Side-chain swaps in an antibody Fv modelled against a DUF1659 protein

An arginine on a strand of the target, a DUF1659 domain-containing protein from Eubacteriales, lies between opposite charges on the heavy and light chains of the starting antibody. The site continues along that strand and across to a helix with exposed leucines.

Target sequence: MAVMSTAKDSIMVVTLQVGLSQLGAPVLRQRSHANVVVAAPDQDVFDVANALYALQQYPVTEVRRDNRFELVNIA

Starting design: VH: QVQLVQSGAEVKKPGASVKVSCKASGYTFLAYDMEWVRQAPRQGLEWMGEIAPHIGLTRLNQKFKDRVTMTRDTSTSTVYMELSSLRSEDTAVYYCARNDQLGYFEYWGQGTLVTVSS VL: DIVMTQTPLSLSVTPGQPASISCRSSQSLVDDYGYNSLYWYLHKPGQPPQLLIYEASNRFSGVPDRFSGSGSGTDFTLKISRVEAEDVGVYYCMQDDADSATFGGGTKVEIK

Structure prediction before any mutation:
């Protein structure tokens, strides 16, 4: 009859610039942070990501949020 | 000259708590996360959790989440790990280690032996 | 949690002979840029662990070039081209990428 989407988890993925290549291109790495509260607003996730890395040695160049959902038949 | 100096050995009875300290020097304390790792006799290394000292946020191994508390004192550049409701299987050497931001633990404390015996 | 499985559990090696240690993860450790959050440590009794290899294949500062790491995704290998007496200890792989860090079970390397 009907399908319901239930959010299961949310992961925050932060991209860091860790240097430059010999040709001047940015060298990038990613760090993943699980257990992001599913209901948290995207602004809060972004703010936490930037706070976590604010004083650390590599600057943040991107914050990404990956969400996973379960689809179930509720008929 | 990065140094992590831990508190001395402890002997505890089952059901007690232990609080291990790790004092950092030789670097900007707030700029690096701190990890806690333990090793029980004849067993492997086990990650317990980490703390971001500038904001106090922690990431804990689910095995310990109900018994472990990690805190810091930014004025003394010291992190703390407290393990409660001790059991004999908690007998281990407990290490602090500095995270470089990319996930590798390059500087380690000397270790703190905690012995839990009845 | 990501499960890290090391084989073998122990090695007994004639000095000067090679050694090879395998580490497998239950999930891929490669990021979108092709880098793996996989690390190798050596732990000698009475000393803290020491980092050997980071990002699967990069030797940490001061680590002799007889140590090499390889692999990507879920299958990783640490090789010692010529085992020396100072290489005795327990070797651990570790991942640290998502909700927790996880060590492998360890591989004890001994000289016979």
């Amino acid at each position: 009859m009907a399908v319901m989407s239930t959010a299961k988890d949310s992961i925050m993925v932060v991209t860091l610039q860790v240097g430059l290549s010999q040709l001047g291109a940015p060298v990038l790495r990613q760090r993943s942070h699980a257990n992001v509260v599913v209901a948290a607003p995207d602004q809060d996730v972004f703010d936490v990501a930037n706070a976590l890395y604010a004083l650390q040695q590599y600057p943040v160049t991107e914050v990404r949020r990956d969400n996973r959902f379960e689809l179930v038949n509720i008929a | 000259q990065v140094q992590l100096v831990q508190s001395g050995a402890e002997v505890k009875k089952p059901g007690a708590s232990v609080k291990v300290s790790c004092k950092a020097s030789g670097y900007t304390f707030l700029a690096y996360d701190m990890e806690w790792v333990r090793q029980a006799p004849r067993q492997g290394l086990e990650w317990m959790g980490e703390i971001a000292p500038h904001i106090g946020l922690t990431r804990l191994n689910q095995k310990f989440k109900d018994r472990v508390t990690m805190t810091r004192d930014t004025s003394t550049s010291t992190v703390y790990m407290e393990l409660s409701s001790l059991r004999s299987e908690d007998t281990a050497v407990y290490y602090c280690a500095r995270n470089d931001q990319l996930g590798y633990f390059e500087y380690w404390g000397q270790g703190t032996l905690v012995t839990v015996s009845s | 949690d990501i499960v890290m499985t090391q084989t073998p559990l122990s090695l007994s090696v004639t000095p000067g002979q090679p050694a090879s240690i395998s580490c497998r993860s239950s999930q891929s450790l490669v990021d979108d840029y092709g880098y793996n959050s996989l690390y190798w440590y050596l732990h000698k009794p009475g000393q803290p662990p020491q980092l050997l290899i980071y990002e699967a294949s990069n030797r940490f500062s001061g680590v002799p070039d007889r140590f090499s790491g390889s692999g990507s995704g879920t299958d990783f290998t640490l090789k010692i081209s010529r085992v020396e007496a100072e290489d005795v200890g327990v070797y651990y792989c570790m991942q640290d990428d998502a909700d927790s860090a996880t060590f492998g079970g360890g591989t004890k390397v001994e000289i016979k």

Numbering is sequential along each chain, not by an antibody scheme. Binder residues are marked heavy or light, and all others, including that arginine, R31, are the target's. All structures and outcomes are computed predictions, and none has been confirmed by experiment.

Mutant 1. Heavy I55Q + light D99E is predicted to impair binding relative to the start. Heavy 55 trades contact with target L52 for A51, while light 99 stays against target A34. Light D31 and D96 lose hydrogen bonds to the strand, though light A98 gains one to target A34. A polar amide may suit the helix's hydrophobic face poorly.

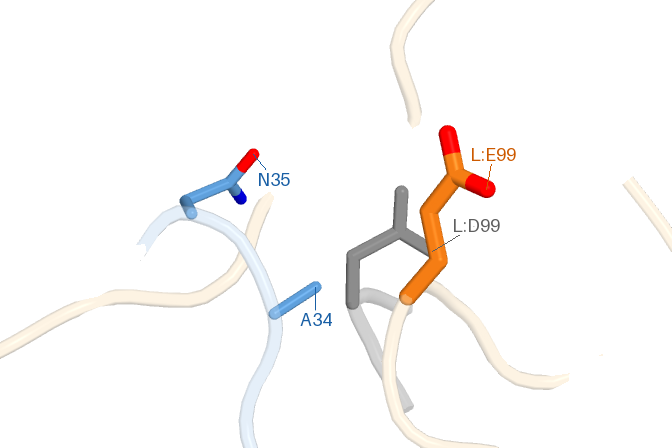
Light D99E near target A34 and N35, with the old side chain gray, the new one orange and target residues blue. Dashes in these pictures mark polar contacts in a single prediction; the text counts only contacts that most of the models share.

Mutant 2. With light D31F + Y35D, predicted binding is much weaker than at the start. Light D31 originally hydrogen-bonds to the backbone of target Q30, and light Y35 rests against target R29. The mutant cannot be placed reliably, so its contacts offer no explanation.

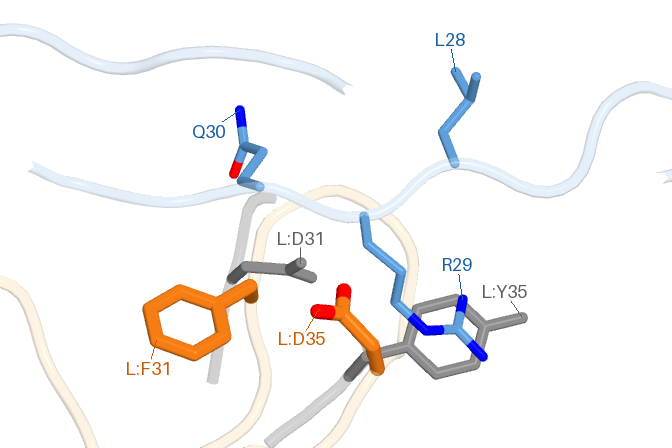
Light D31F + Y35D with target L28, R29 and Q30.

Mutant 3. Heavy Y32H + H54N + light Y35S is superior by the score and becomes the best design so far. Light S35 keeps contact with target R29 and adds a hydrogen bond, as a small hydroxyl beside an arginine readily can. Heavy N54 retains the bond to the target A51 backbone but leaves target L55, which heavy A31 now meets. Heavy 32 remains peripheral. The new bond may contribute, but no swap is isolated.

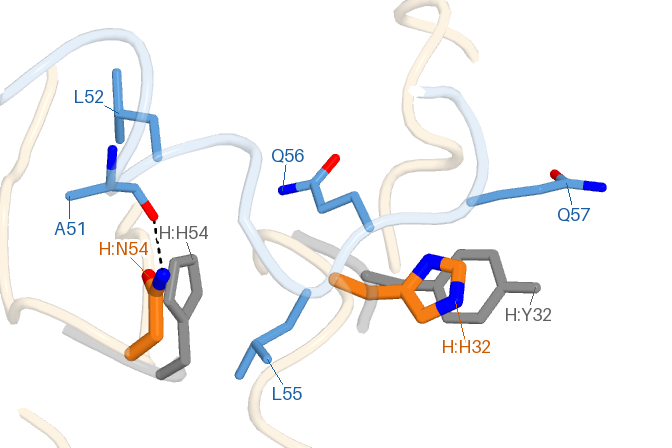
Heavy Y32H + H54N with target A51, L55, Q56 and Q57.

Mutant 4. Heavy A31Q + N54L is inferior by the score to mutant 3. Heavy Q31 adds a hydrogen bond to the target L55 backbone, and heavy L54 leans against the same residue. Leucine cannot reproduce the asparagine's bond to the target A51 backbone, a loss that may outweigh these gains.

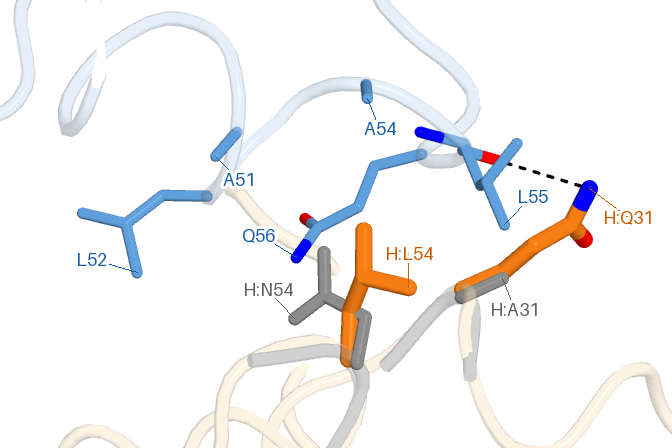
Heavy A31Q + N54L with target A51, L52 and L55.

Mutant 5. Light D32G + S35D is predicted to impair binding severely. Light G32 keeps a backbone bond to target Q30 but forfeits the side-chain contacts there and the salt bridge to target R64. Light D35 forms a salt bridge with target R29, so the mutant gains one charge pair at the expense of another, apparently a poor trade.

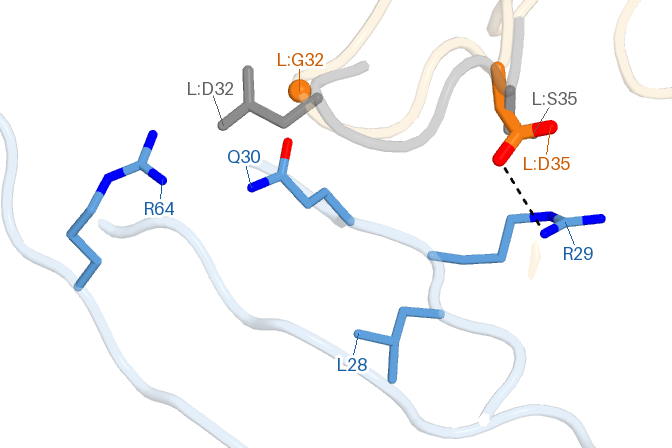
Light D32G + S35D with target R29, Q30 and R64.

Mutant 6. For heavy H32Y + light D32E + S35F, predicted binding is far weaker. Light E32 keeps the charge yet loses target Q30 and R64, and heavy Y32 makes no lasting contact. Light F35 lies against target R29 and R31 without the serine's hydrogen bond. The antibody shifts, perhaps to accommodate the larger side chains, and heavy Q101 loses contacts with target L16, Y53 and Q57.

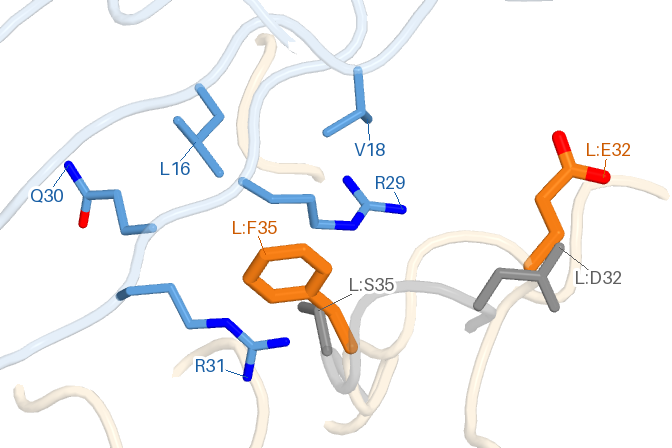
Light D32E + S35F with target R29, Q30 and R31, the old binder laid onto the new pose.

Mutant 7. Heavy I55V + light D31G weakens predicted binding. The shorter heavy V55 reaches target A51 but no longer L52. Light G31 gives up target Q30, and the bond from light S35 to target R29 also disappears. Either truncation could be responsible.

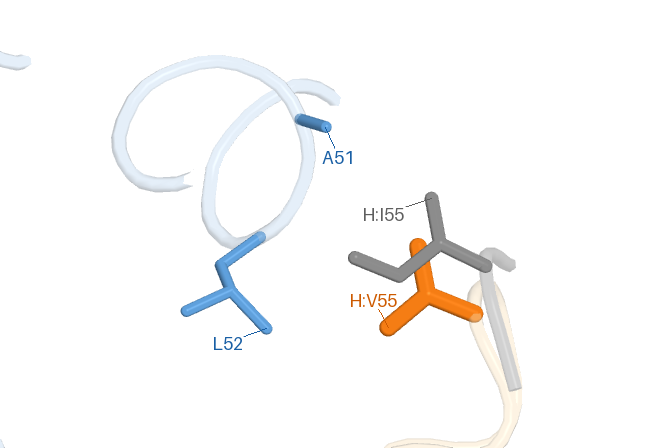
Heavy I55V with target A51 and L52.

Mutant 8. Light Y33M + A98S proves inferior by the score. The tyrosine spans target T15, L28, R29 and Q30, whereas methionine covers only L28 and Q30, suggesting that a broad ring fits this strand surface better. Light S98 keeps the backbone bond to target A34 but loses the packing there.

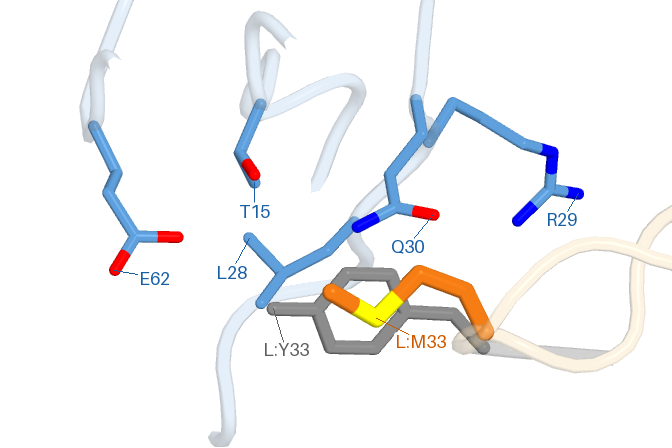
Light Y33M with target T15, L28, R29 and Q30.

Mutant 9. Heavy L57P + light A98V is predicted to impair binding greatly. Heavy 57 loses target L52, and heavy L30 and I55 also shed helix contacts, possibly because proline distorts its loop. The bulkier light V98 reaches target I11 but loses target H33 and the backbone bond to A34.

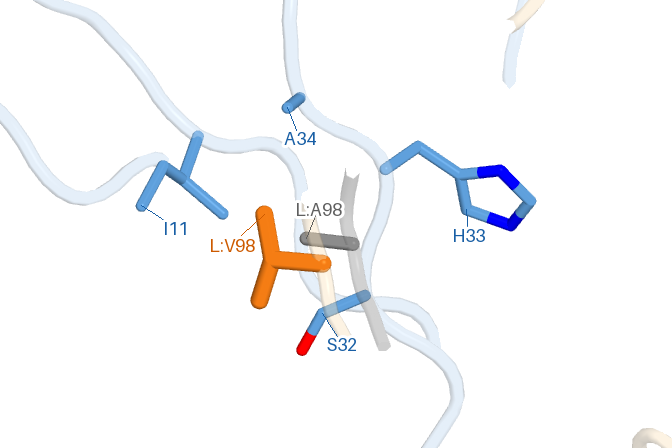
Light A98V with target I11, S32, H33 and A34.

Mutant 10. With heavy L57M + N99E, predicted binding is stronger, and this replaces mutant 3 as the best design so far. Heavy 99, previously without a stable partner, forms a salt bridge with target R31, and the heavy Q101 backbone gains a bond to the same arginine. Heavy M57 meets target L52 as leucine does. The new charge pair is a plausible cause, although the swaps are not tested separately.

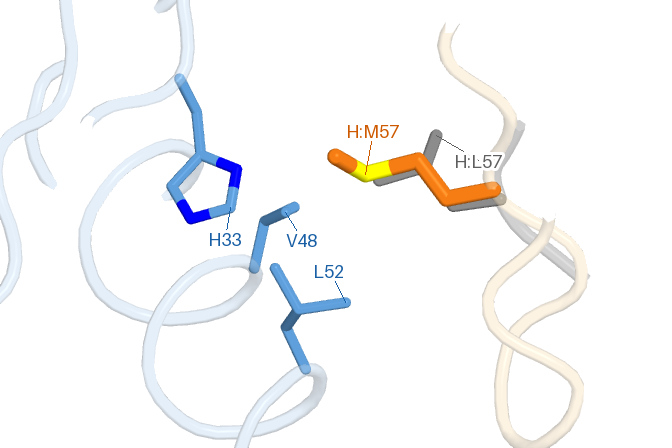
Heavy L57M with target H33, V48 and L52.

Mutant 11. Heavy R59Q + L102E is inferior by the score to mutant 10. Heavy Q59 removes a positive charge near target R31 and hydrogen-bonds to target N35. Heavy E102 bonds to target R29 and Y58 but lacks the leucine's packing against R29, while heavy Q101 loses its bond to target R31. Burying a carboxylate may cost more than the new bonds return.

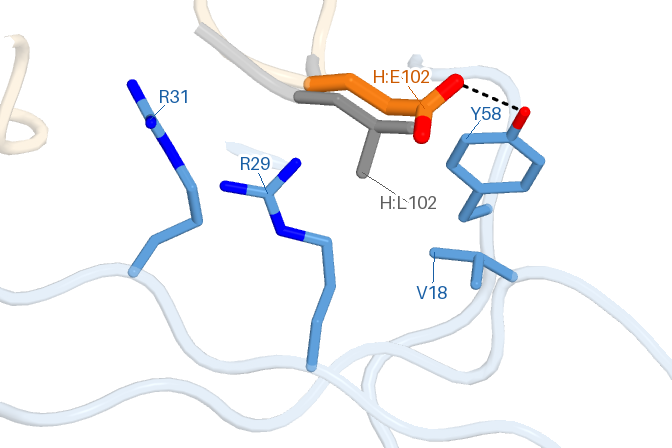
Heavy L102E with target V18, R29, R31 and Y58.

Mutant 12. Light D31Y + D32Y makes predicted binding much weaker. Light Y31 only grazes target I11, and light Y32 rests on target V13 and Q30. The hydrogen bonds to target Q30 and the salt bridge to R64 vanish, and aromatic bulk seems a poor substitute for them.

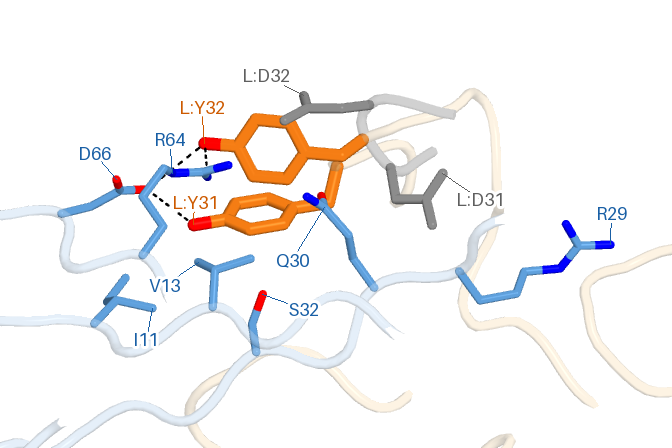
Light D31Y + D32Y with target I11, V13, Q30 and R64.

Mutant 13. Heavy L30P + I55L is predicted to impair binding. Heavy P30 still meets target L55, and heavy L55 keeps target L52 while adding A51. The contacts do not explain the decline.

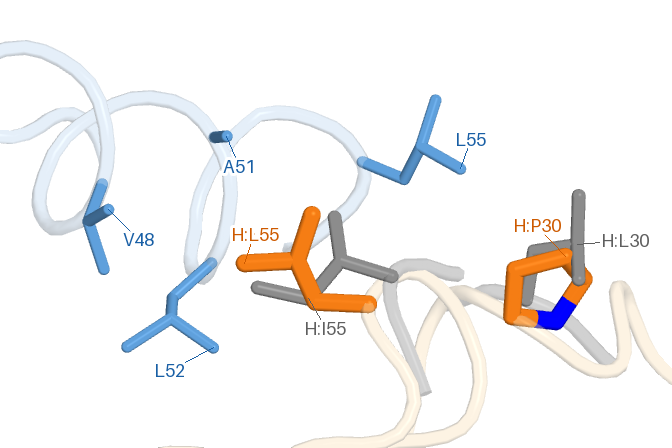
Heavy L30P + I55L with target A51, L52 and L55.

Mutant 14. For heavy M57I + light Y33P, predicted binding is weaker. The branched heavy I57 leaves target L52 and merely brushes V48. Light P33 loses target T15 and R29, as methionine does in mutant 8. Reduced coverage at either position could account for the result.

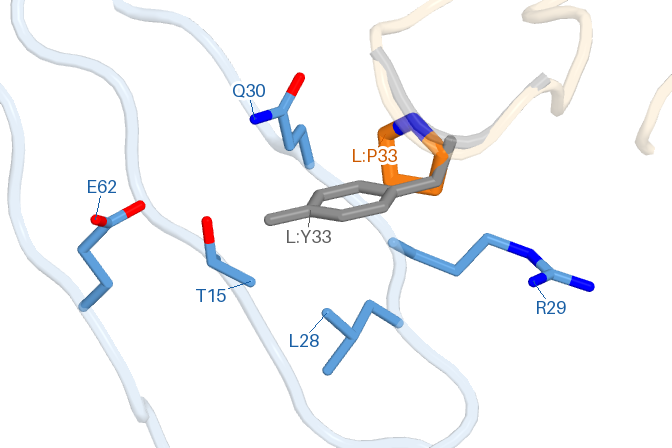
Light Y33P with target T15, L28, R29 and Q30.

Mutant 15. Heavy D33H + light Y39T is predicted to improve binding and is carried forward as the best design so far. In mutant 10, heavy D33 only skims target Q56. The histidine hydrogen-bonds to it and to the target L52 backbone, and lies against target Y53. Heavy L102 also regains target V18. A polar ring appears well suited to this end of the helix. Light 39 has no persistent target contact in either form, but an indirect contribution remains possible.

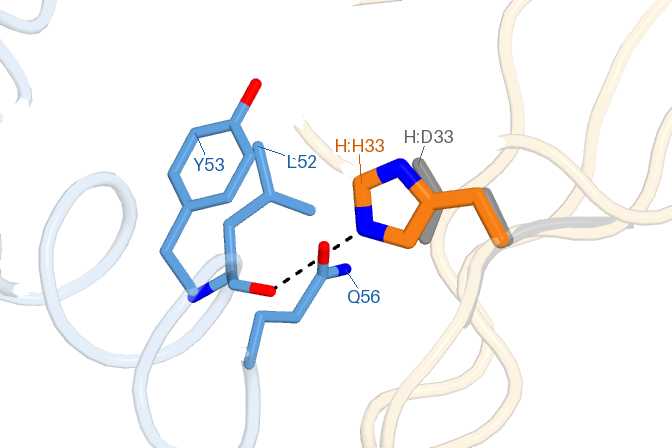
Heavy D33H with target L52, Y53 and Q56.

Mutant 16. Heavy H32T + I55L is far inferior by the score to mutant 15. Both positions keep their partners, so their own contacts do not explain the drop. Elsewhere, heavy H33 loses its bond to the target L52 backbone and light D99 its bond to target N35. Since mutant 13 shares heavy I55L, side-chain shape there may matter.

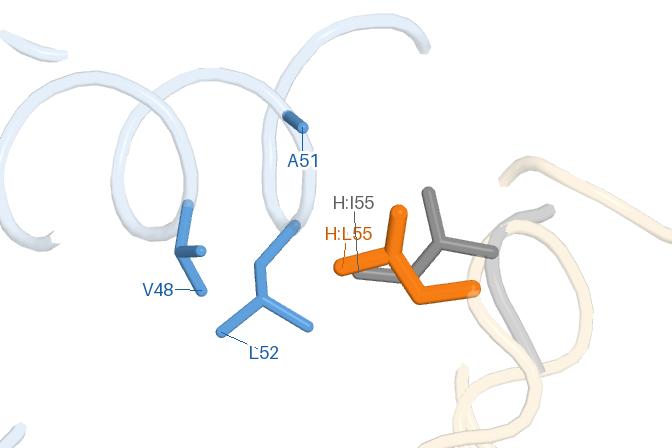
Heavy I55L with target V48, A51 and L52.

Mutant 17. Heavy H33S + Q101W + light S35Q is predicted to impair binding sharply. Heavy S33 loses the histidine's contacts, and light Q35 touches target R29 without a hydrogen bond. Heavy W101 lies against target L52, Y53 and Q56 but lacks the glutamine's bonds to the target Q57 and Y58 backbone. Each swap removes hydrogen bonding, so each may contribute.

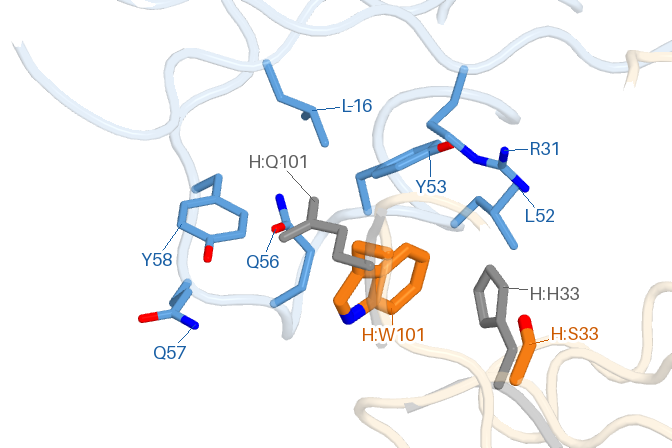
Heavy H33S + Q101W with target L52, Y53, Q56, Q57 and Y58.

Mutant 15 is the best overall, and its predicted binding is far stronger than that of the start. It carries heavy Y32H + D33H + H54N + L57M + N99E and light Y35S + Y39T, and its interface is modelled with confidence.

Final design: VH: QVQLVQSGAEVKKPGASVKVSCKASGYTFLAHHMEWVRQAPRQGLEWMGEIAPNIGMTRLNQKFKDRVTMTRDTSTSTVYMELSSLRSEDTAVYYCAREDQLGYFEYWGQGTLVTVSS VL: DIVMTQTPLSLSVTPGQPASISCRSSQSLVDDYGSNSLTWYLHKPGQPPQLLIYEASNRFSGVPDRFSGSGSGTDFTLKISRVEAEDVGVYYCMQDDADSATFGGGTKVEIK

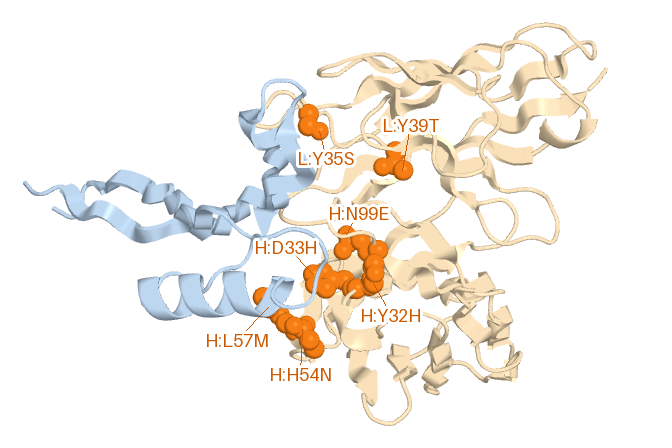
The final complex, with the target pale blue, the binder pale orange and side chains that differ from the start as orange spheres.

Along the target's strands, the predictions favor precisely placed acids and hydrogen-bond partners. Heavy E99 and light D96 pair with target R31, light E55 and the small light S35 engage target R29, and light D31 and D32 hold target Q30, with the latter also reaching R64. Beside them, a broad ring suits light 33 and a small side chain suits light 98.

At the target's helix, they favor hydrophobic heavy L30, I55 and M57 over target V48, A51, L52 and L55, with polar heavy H33 and N54 bonding to the backbone. Heavy Q101 supplies an amide for the backbone of target Q57 and Y58, and heavy L102 provides nonpolar contact with target V18, R29 and Y58.

The predictions disfavor glycine or aromatic residues at light 31 and 32, aspartate or bulky residues at light 35, proline at contacting positions, and replacement of heavy I55. Because swaps come in groups, these preferences are inferences. In general, added contacts fare best when the existing hydrogen bonds to target Q30, A51, Q57 and Y58 survive.